# Shaping a nanobody against a Streptomyces DUF4158 protein

The target is a DUF4158 domain-containing protein from Streptomyces, possibly a single domain of it. Its site spans helices and loops, mixing leucines and aromatic side chains with positively charged lysine and arginines.

Target sequence: MARTPLDLDELVEHWTLLKDEQALVSGKRGATRLGLAVLLKFYTQYGRFPRNRAELPGEAVEFVARSVQVPASELWVRWSAGRRRCTGRGR

Starting nanobody: QVQLQESGGGLVQPGGSLRLSCIASGRTDEIDLMGWFRQVPGKERTFVSGILVEGDTVYYVNSVKGRFTISRDRAKNTVYLQMNSLKPEDTAVYYCAAFDVEGFTWYWGQGTQVTVSS

This is the structural model for those sequences.
């Protein structure tokens, strides 16, 4: 999948949480708030939810991170730690 | 691992109502969002409604606002979708979904058919 880098106009138009949307995620904190916000904005942009982390544009995650005042690194730390989780694997 | 089991689909006339249920089991303590998606054959699965596990904030796609209501029973780990004023364009397979933000993991049910037709 080839992706064109997002420009500022596209970030502002599609990755800005509106006042009501910010209120909808305000009950969450840290990586969870950022992750949910990114998920919902991805949906409003693409009409679907992402199936894997690679579908999330890094510049969009950084843009949303600033608007919800959560460093994007908190999300990446959680997702890196989550890679160690077992999901009922066979040994 | 989280398992989701839907029920409540069926055939109804336009203007009718259905109530979908989804029971979650397994490691449900890590789930941040539960909800419903729907899929028409040949098209991708699309978001219908969601509810945050903490705080019960609800989300709806515009096409169902005012007609569909998501709710949940915390004690039963069950989420519901009350669908009123159903239209033929609501015809789809409805999937229960759950999302673990920390693990970036979607869990899906097997789907329940909703058919709205005269």
């Amino acid at each position: 999948m080839a992706r064109t880098p997002l420009d500022l106009d596209e970030l502002v138009e599609h990755w800005t949480l509106l006042k009501d949307e910010q209120a909808l995620v305000s009950g969450k904190r840290g990586a969870t708030r950022l992750g949910l916000a990114v998920l919902l904005k991805f949906y409003t942009q693409y009409g679907r939810f992402p199936r894997n982390r690679a579908e999330l544009p890094g510049e969009a995650v950084e843009f949303v991170a600033r608007s919800v005042q959560v460093p994007a690194s908190e999300l990446w730390v959680r997702w890196s730690a989550g890679r160690r989780r077992c999901t009922g694997r066979g040994r | 691992q989280v398992q989701l089991q839907e029920s409540g689909g069926g055939l109804v006339q336009p203007g009718g109502s259905l109530r979908l249920s989804c029971i979650a089991s397994g490691r449900t303590d890590e789930i941040d969002l539960m909800g419903w998606f729907r899929q028409v054959p040949g098209k991708e699965r699309t978001f219908v409604s969601g509810i945050l596990v903490e705080g019960d904030t609800v989300y709806y796609v515009n096409s169902v606002k005012g007609r569909f209501t998501i709710s949940r029973d915390r004690a039963k780990n069950t989420v519901y979708l009350q669908m009123n004023s159903l239209k033929p364009e609501d015809t789809a397979v409805y999937y229960c979904a759950a999302f673990d933000v920390e693990g970036f993991t979607w869990y899906w049910g097997q789907g329940t058919q909703v058919t709205v037709s005269s």

Residues are numbered sequentially along each chain, with no antibody numbering scheme. Every structure and every shift in binding here is a computer prediction, not a measurement. Each candidate is built from the best design so far, called the current lead, and compared with it.

## 1. Val101Leu

Problem: What happens when Val101Leu lengthens a nonpolar side chain in the binder's CDR3 loop?

Solution: The candidate ranks far better and becomes the current lead. Like valine, leucine rests against target Thr32, Gly35 and Leu36 and makes a backbone hydrogen bond to Trp79. The pose shifts, and binder Thr57 leaves target Leu24. The gain may reflect this new seating, since the unchanged partners at position 101 do not explain it.

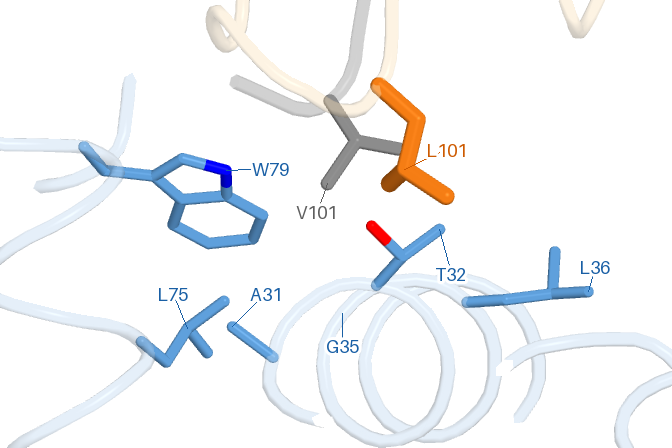
Val101Leu, with the old side chain in gray, the new one in orange, and target residues including Thr32, Gly35, Leu36 and Trp79 in blue. Here and below, any dashes link polar atoms that lie close in one sampled model; the discussion ignores those that don't recur across predictions.

## 2. Glu102Ala

Problem: How does trimming the neighboring CDR3 residue with Glu102Ala affect the design?

Solution: It comes out far behind in the prediction. Glutamate forms a salt bridge with target Arg78, whereas alanine only grazes Arg78 and Trp79, and the binder shifts. A side chain long enough to engage that arginine seems useful.

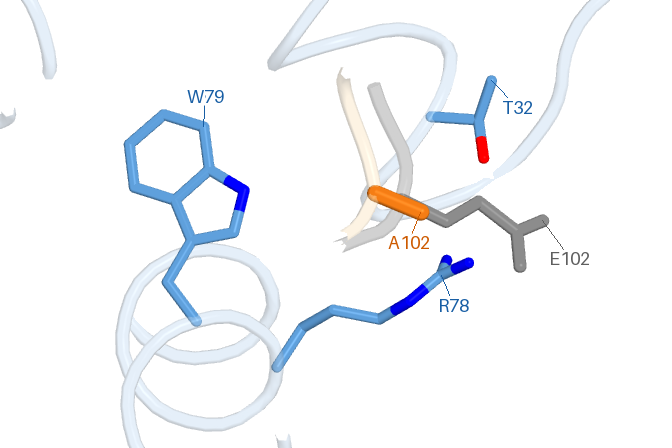
Glu102Ala beside target Thr32, Arg78 and Trp79.

## 3. Leu33Met, Tyr59Trp and Leu101Asn

Problem: What follows from combining Leu33Met in CDR1, Tyr59Trp in CDR2 and Leu101Asn in CDR3?

Solution: The combination ranks far worse. In the current lead, Leu33 touches target Phe49, Tyr59 meets target Tyr43 and Phe49, and Leu101 lies along the target helix at Gly35. The candidate has no reliable predicted placement, and this result alone cannot assign blame to any one change.

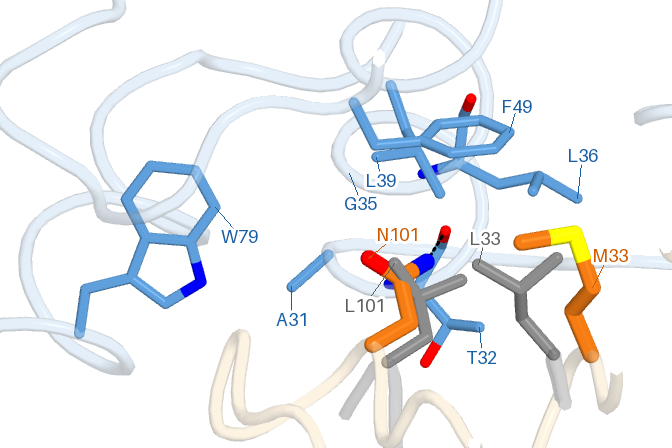
Leu101Asn and Leu33Met with target Thr32, Gly35, Leu36, Leu39 and Phe49.

## 4. Trp106Glu

Problem: Trp106Glu exchanges a large CDR3 aromatic for an acid; how does it fare?

Solution: It is predicted to destabilize the complex greatly. Tryptophan leans on target Arg51 and hydrogen-bonds to the backbone of Pro50. Glutamate could in principle pair with the arginine, but no dependable pose emerges. Nonpolar contact may matter more here than opposite charge.

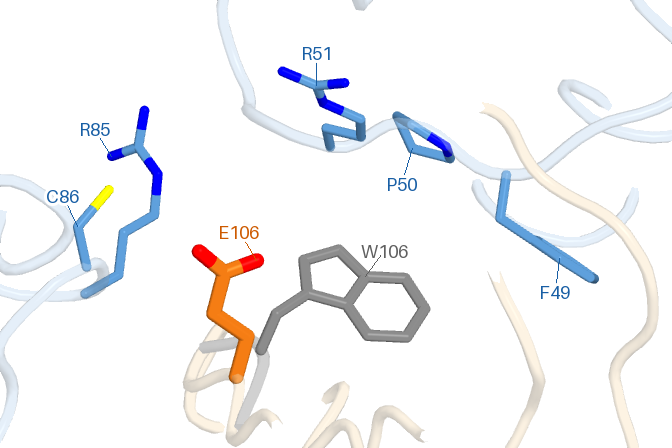
Trp106Glu laid onto the earlier design's pose, near target Phe49, Pro50 and Arg51.

## 5. Glu54Asp

Problem: What does Glu54Asp do by shortening a CDR2 side chain while keeping its charge?

Solution: This candidate ranks worse. Both acids form a salt bridge with target Lys28, and binder Phe104 even gains contact with target Leu56. The contacts do not account for the decline, although glutamate's extra carbon may allow a more relaxed bridge.

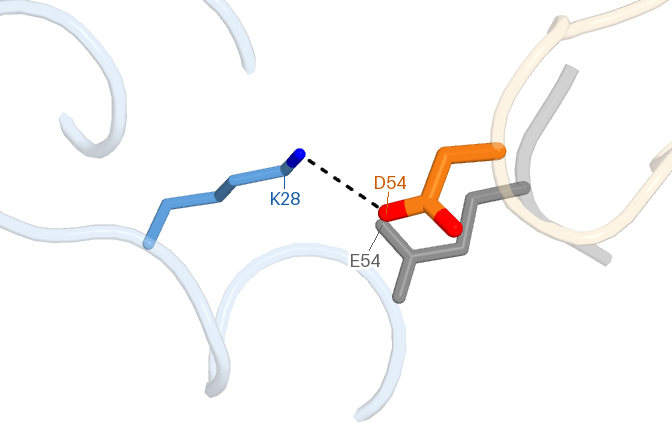
Glu54Asp next to target Lys28.

## 6. Leu101Asn

Problem: Taken alone, how does the polar CDR3 change Leu101Asn compare?

Solution: It ranks about level, so the current lead keeps leucine. Asparagine stays against target Thr32 and Gly35 and hydrogen-bonds to the Thr32 backbone, but gives up Leu36 and the bond to Trp79.

Binder Phe104 trades target Asn52 for Gly35 and Leu56, while binder Arg45 and Glu102 lose their respective links to target Arg51 and Arg78. Gains and losses plausibly cancel.

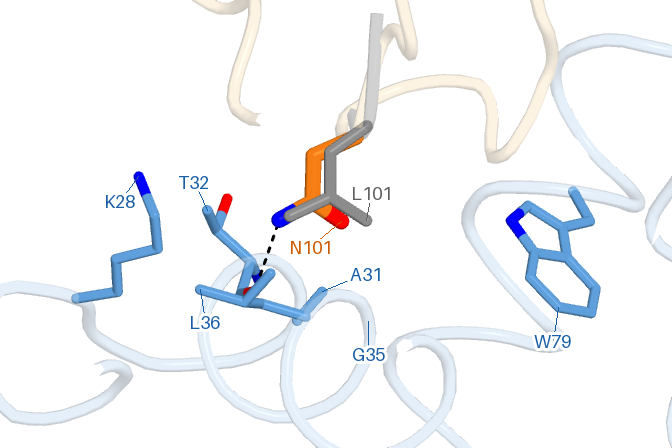
Leu101Asn among target Ala31, Thr32, Gly35, Leu36 and Trp79.

## 7. Leu101Phe

Problem: What if Leu101Phe puts an aromatic ring at the same position?

Solution: The prediction puts it far behind. Leucine's fit against target Thr32, Gly35 and Leu36 gives way to an uncertain pose. Glycine has no side chain, which lets a partner approach the helix closely, and a rigid ring may be too bulky for that approach.

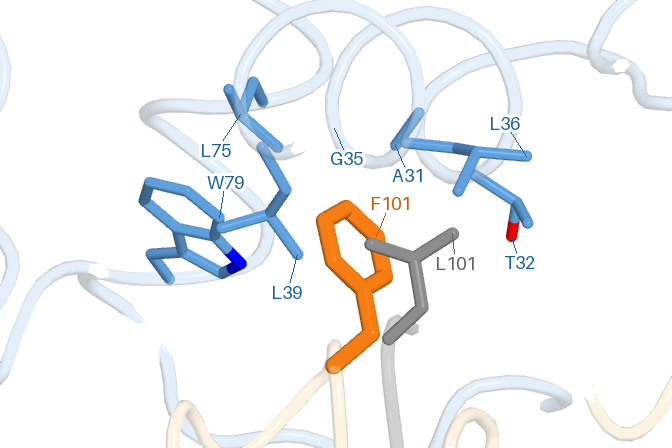
Leu101Phe with target Thr32, Gly35, Leu36, Leu39 and Trp79.

## 8. Leu101Tyr

Problem: How does a ring bearing a hydroxyl, Leu101Tyr, perform there?

Solution: It also ranks far worse. The candidate cannot be placed with confidence, so nothing clearly replaces leucine's helix contacts. Because polar asparagine is tolerated and both rings fare badly, size or shape is a likelier obstacle than polarity.

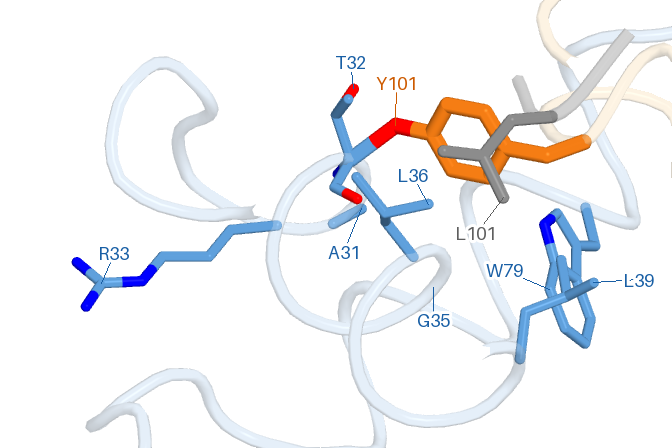
Leu101Tyr alongside target Thr32, Gly35, Leu36 and Trp79.

## 9. Phe104Asp

Problem: Farther along CDR3, what comes of swapping a ring for a small acid through Phe104Asp?

Solution: A large destabilization is predicted, with no trustworthy pose. Phenylalanine nestles among target Pro50, Asn52, Arg53 and Trp79. Aspartate probably offers too little surface there, and burying its charge could be costly despite the nearby arginine.

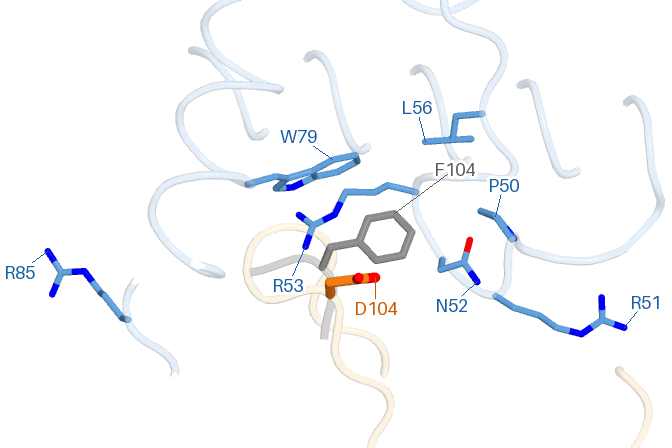
Phe104Asp amid target Pro50, Asn52, Arg53 and Trp79.

## 10. Tyr59Phe, Glu102Trp and Thr105Tyr

Problem: Where does a candidate land with Tyr59Phe in CDR2 plus Glu102Trp and Thr105Tyr in CDR3?

Solution: It ranks worse. Phe59 keeps target Tyr43 and Phe49 and adds Leu40. Trp102 replaces the salt bridge to target Arg78 with a backbone hydrogen bond and lies against Arg78 and Arg89. Tyr105 just brushes target Arg84, where threonine has no consistent partner.

Binder Glu30 and Asp32 also engage target Arg89, while binder Leu52 loses target Leu24. New contacts do not guarantee a better rank, and the responsible change remains unclear.

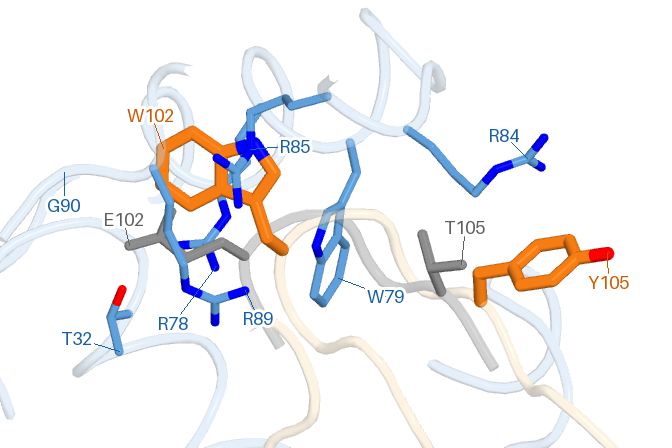
Glu102Trp and Thr105Tyr near target Arg78, Arg84 and Arg89.

## 11. Tyr59Trp

Problem: What is the effect of enlarging the CDR2 ring with Tyr59Trp alone?

Solution: The design falls far behind in the prediction. Tryptophan retains tyrosine's target partners, Tyr43 and Phe49, and reaches Leu40, but the pose moves. Binder Thr57 replaces binder Leu52 against target Leu24, and framework Phe47 loses target Arg48. The larger ring may push its neighbors out of position, and could suffice to explain candidate 3.

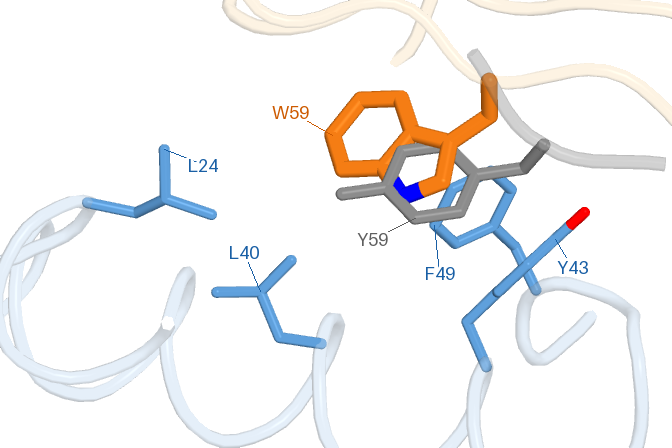
Tyr59Trp with target Leu24, Leu40, Tyr43 and Phe49.

## 12. Tyr59Lys

Problem: How does this position respond to the flexible, charged side chain of Tyr59Lys?

Solution: The candidate ranks far worse and has no convincing pose. Lysine lacks the flat face that tyrosine presents to target Tyr43 and Phe49, and its charge probably suits this aromatic patch poorly.

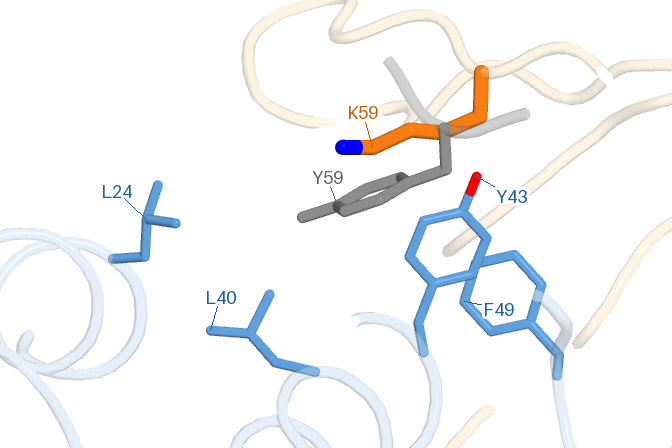
Tyr59Lys beside target Leu24, Leu40, Tyr43 and Phe49.

## 13. Tyr59Ile, Phe104Asp and Thr105Ile

Problem: What results when Tyr59Ile in CDR2 joins Phe104Asp and Thr105Ile in CDR3?

Solution: Together they are predicted to destabilize the complex severely, leaving its arrangement uncertain. The binder loses one ring facing target Tyr43 and Phe49 and another facing Pro50 and Trp79; its Thr105 has no stable contact to lose. Phe104Asp is already very damaging alone, so little can be learned about either isoleucine.

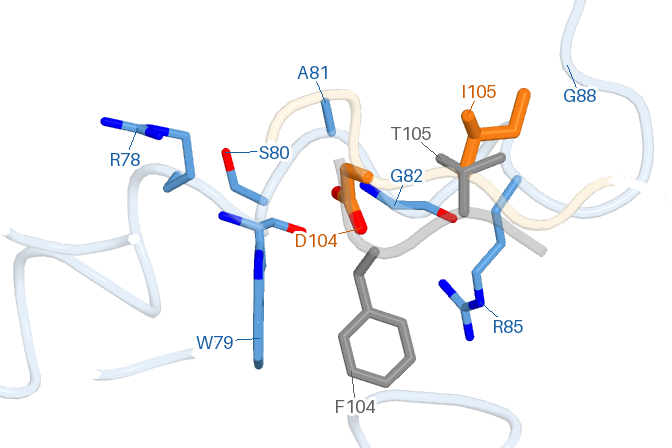
Phe104Asp and Thr105Ile laid onto the earlier design's pose, with target Arg78, Trp79 and Arg85.

## 14. Leu52Ile

Problem: Leu52Ile moves a side-chain branch in CDR2 without changing its size; what happens?

Solution: It ranks far worse. Leucine touches target Leu24, while the isoleucine candidate finds no reliable placement. Branching nearer the backbone may disturb the local shape, but this modest contact does not explain so large a drop.

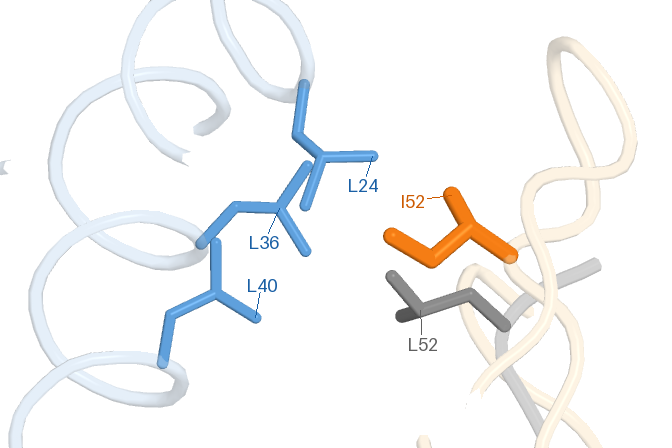
Leu52Ile near target Leu24, Leu36 and Leu40.

## 15. Phe104Tyr

Problem: What does adding a hydroxyl to CDR3 through Phe104Tyr bring?

Solution: The candidate comes out far behind in the prediction. Phenylalanine sits among target Pro50, Asn52, Arg53 and Trp79, but tyrosine yields no credible pose. Together with the aspartate result, this suggests a snug site that disfavors polar groups.

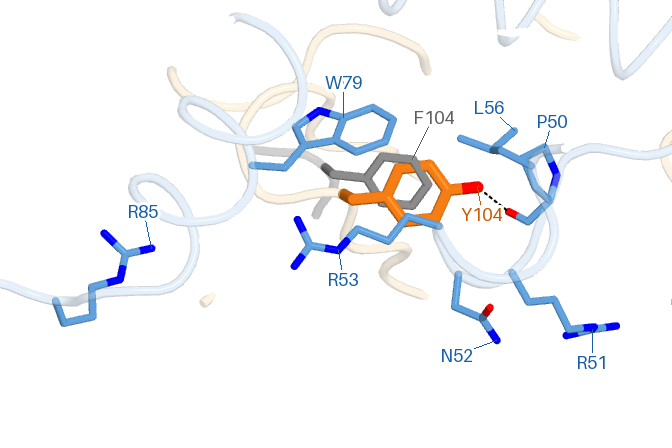
Phe104Tyr among target Pro50, Asn52, Arg53, Leu56 and Trp79.

## 16. Leu33Val, Gly103Tyr and Trp106Ile

Problem: How does Leu33Val in CDR1 work alongside Gly103Tyr and Trp106Ile in CDR3?

Solution: The trio ranks better, and this candidate becomes the current lead. Val33 keeps target Phe49 and adds Leu39. Where glycine only skims target Trp79, Tyr103 rests on Arg78 and makes a backbone hydrogen bond to Arg53. Ile106 preserves contact with target Arg51 without tryptophan's bond to Pro50.

Binder Phe37, Leu52 and Tyr59 gain target Pro50, Leu36 and Leu40, respectively. Binder Arg45 and Leu101 lose their backbone hydrogen bonds to the target, and Phe104 leaves target Asn52. Broader nonpolar contact may outweigh those losses, though no single change can take the credit.

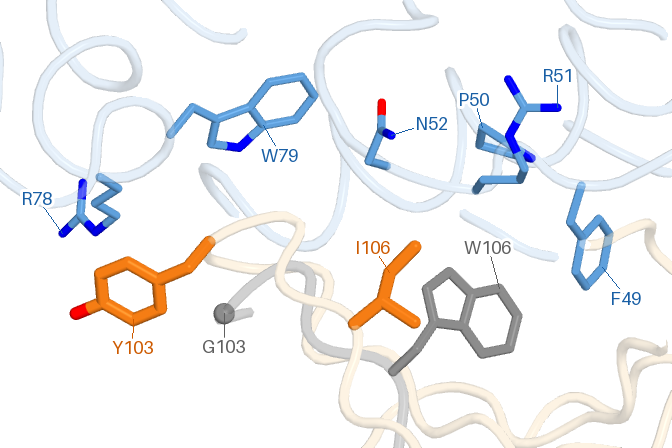
Trp106Ile and Gly103Tyr with target Pro50, Arg51, Arg78 and Trp79.

## 17. Leu101Val

Problem: In this setting, what does restoring the original CDR3 residue with Leu101Val do?

Solution: It is predicted to stabilize the complex and is carried forward. Leucine now touches target Gly35, Leu36 and Leu39, whereas valine meets Thr32, Gly35 and Leu36. Binder Glu102 gains contact with target Ala31 and a hydrogen bond to Thr32, while binder Leu52 loses target Leu36. The reversal of candidate 1 suggests that the preferred size here depends on the surrounding residues.

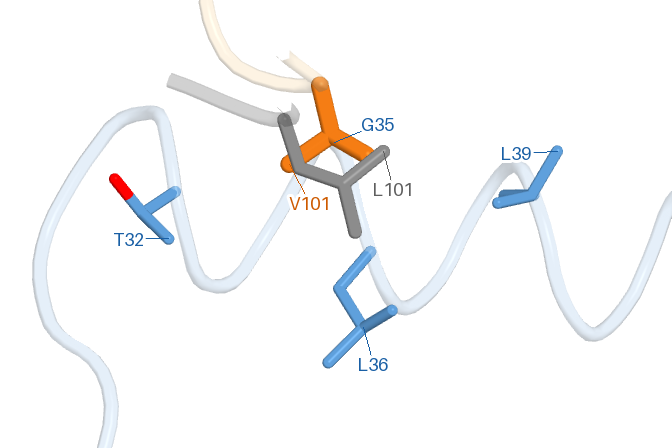
Leu101Val against target Thr32, Gly35, Leu36 and Leu39.

## The resulting design

Candidate 17 is the best overall. It ranks far better than the start and has a confidently predicted interface. With position 101 back to valine, its net changes are Leu33Val, Gly103Tyr and Trp106Ile.

Final nanobody: QVQLQESGGGLVQPGGSLRLSCIASGRTDEIDVMGWFRQVPGKERTFVSGILVEGDTVYYVNSVKGRFTISRDRAKNTVYLQMNSLKPEDTAVYYCAAFDVEYFTIYWGQGTQVTVSS

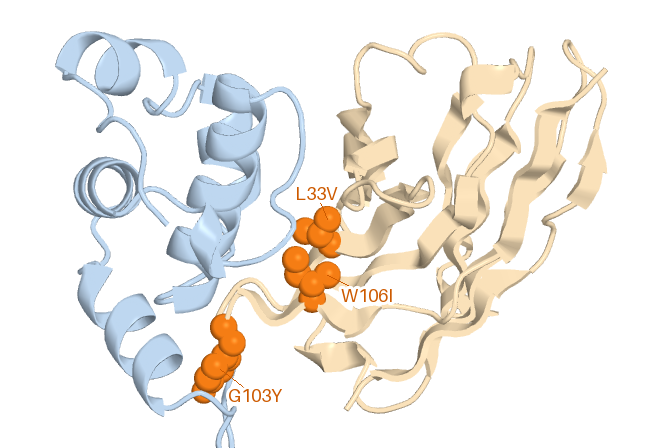
The whole final complex, with the target in pale blue, the binder in pale orange and side chains that differ from the start as orange spheres.

## What this target wants from a binder

The predictions favor a closely fitted nonpolar center. Binder Phe104 supplies a plain aromatic ring among target Gly35, Leu39, Pro50, Arg53, Leu56 and Trp79. Binder Tyr59 and framework Phe47 cover target Tyr43 and Phe49, and binder Leu52 meets target Leu24. Position 101 does best with valine or leucine, depending on its surroundings. Val33, Tyr103 and Ile106 are favored as a set.

Around that center, the predictions favor acids that reach the target's positive charges. Binder Glu54 pairs with target Lys28, Glu102 with target Arg78, Glu44 with target Arg51, and Glu30 and Asp100 with target Arg84.

In the binder, the predictions argue against rings at 101, shortened side chains at 54 or 102, tryptophan or lysine at 59, and acids at 104 or 106. They also strongly disfavor Leu52Ile and Phe104Tyr, so on this surface even a chemically similar replacement may lack the shape that fits.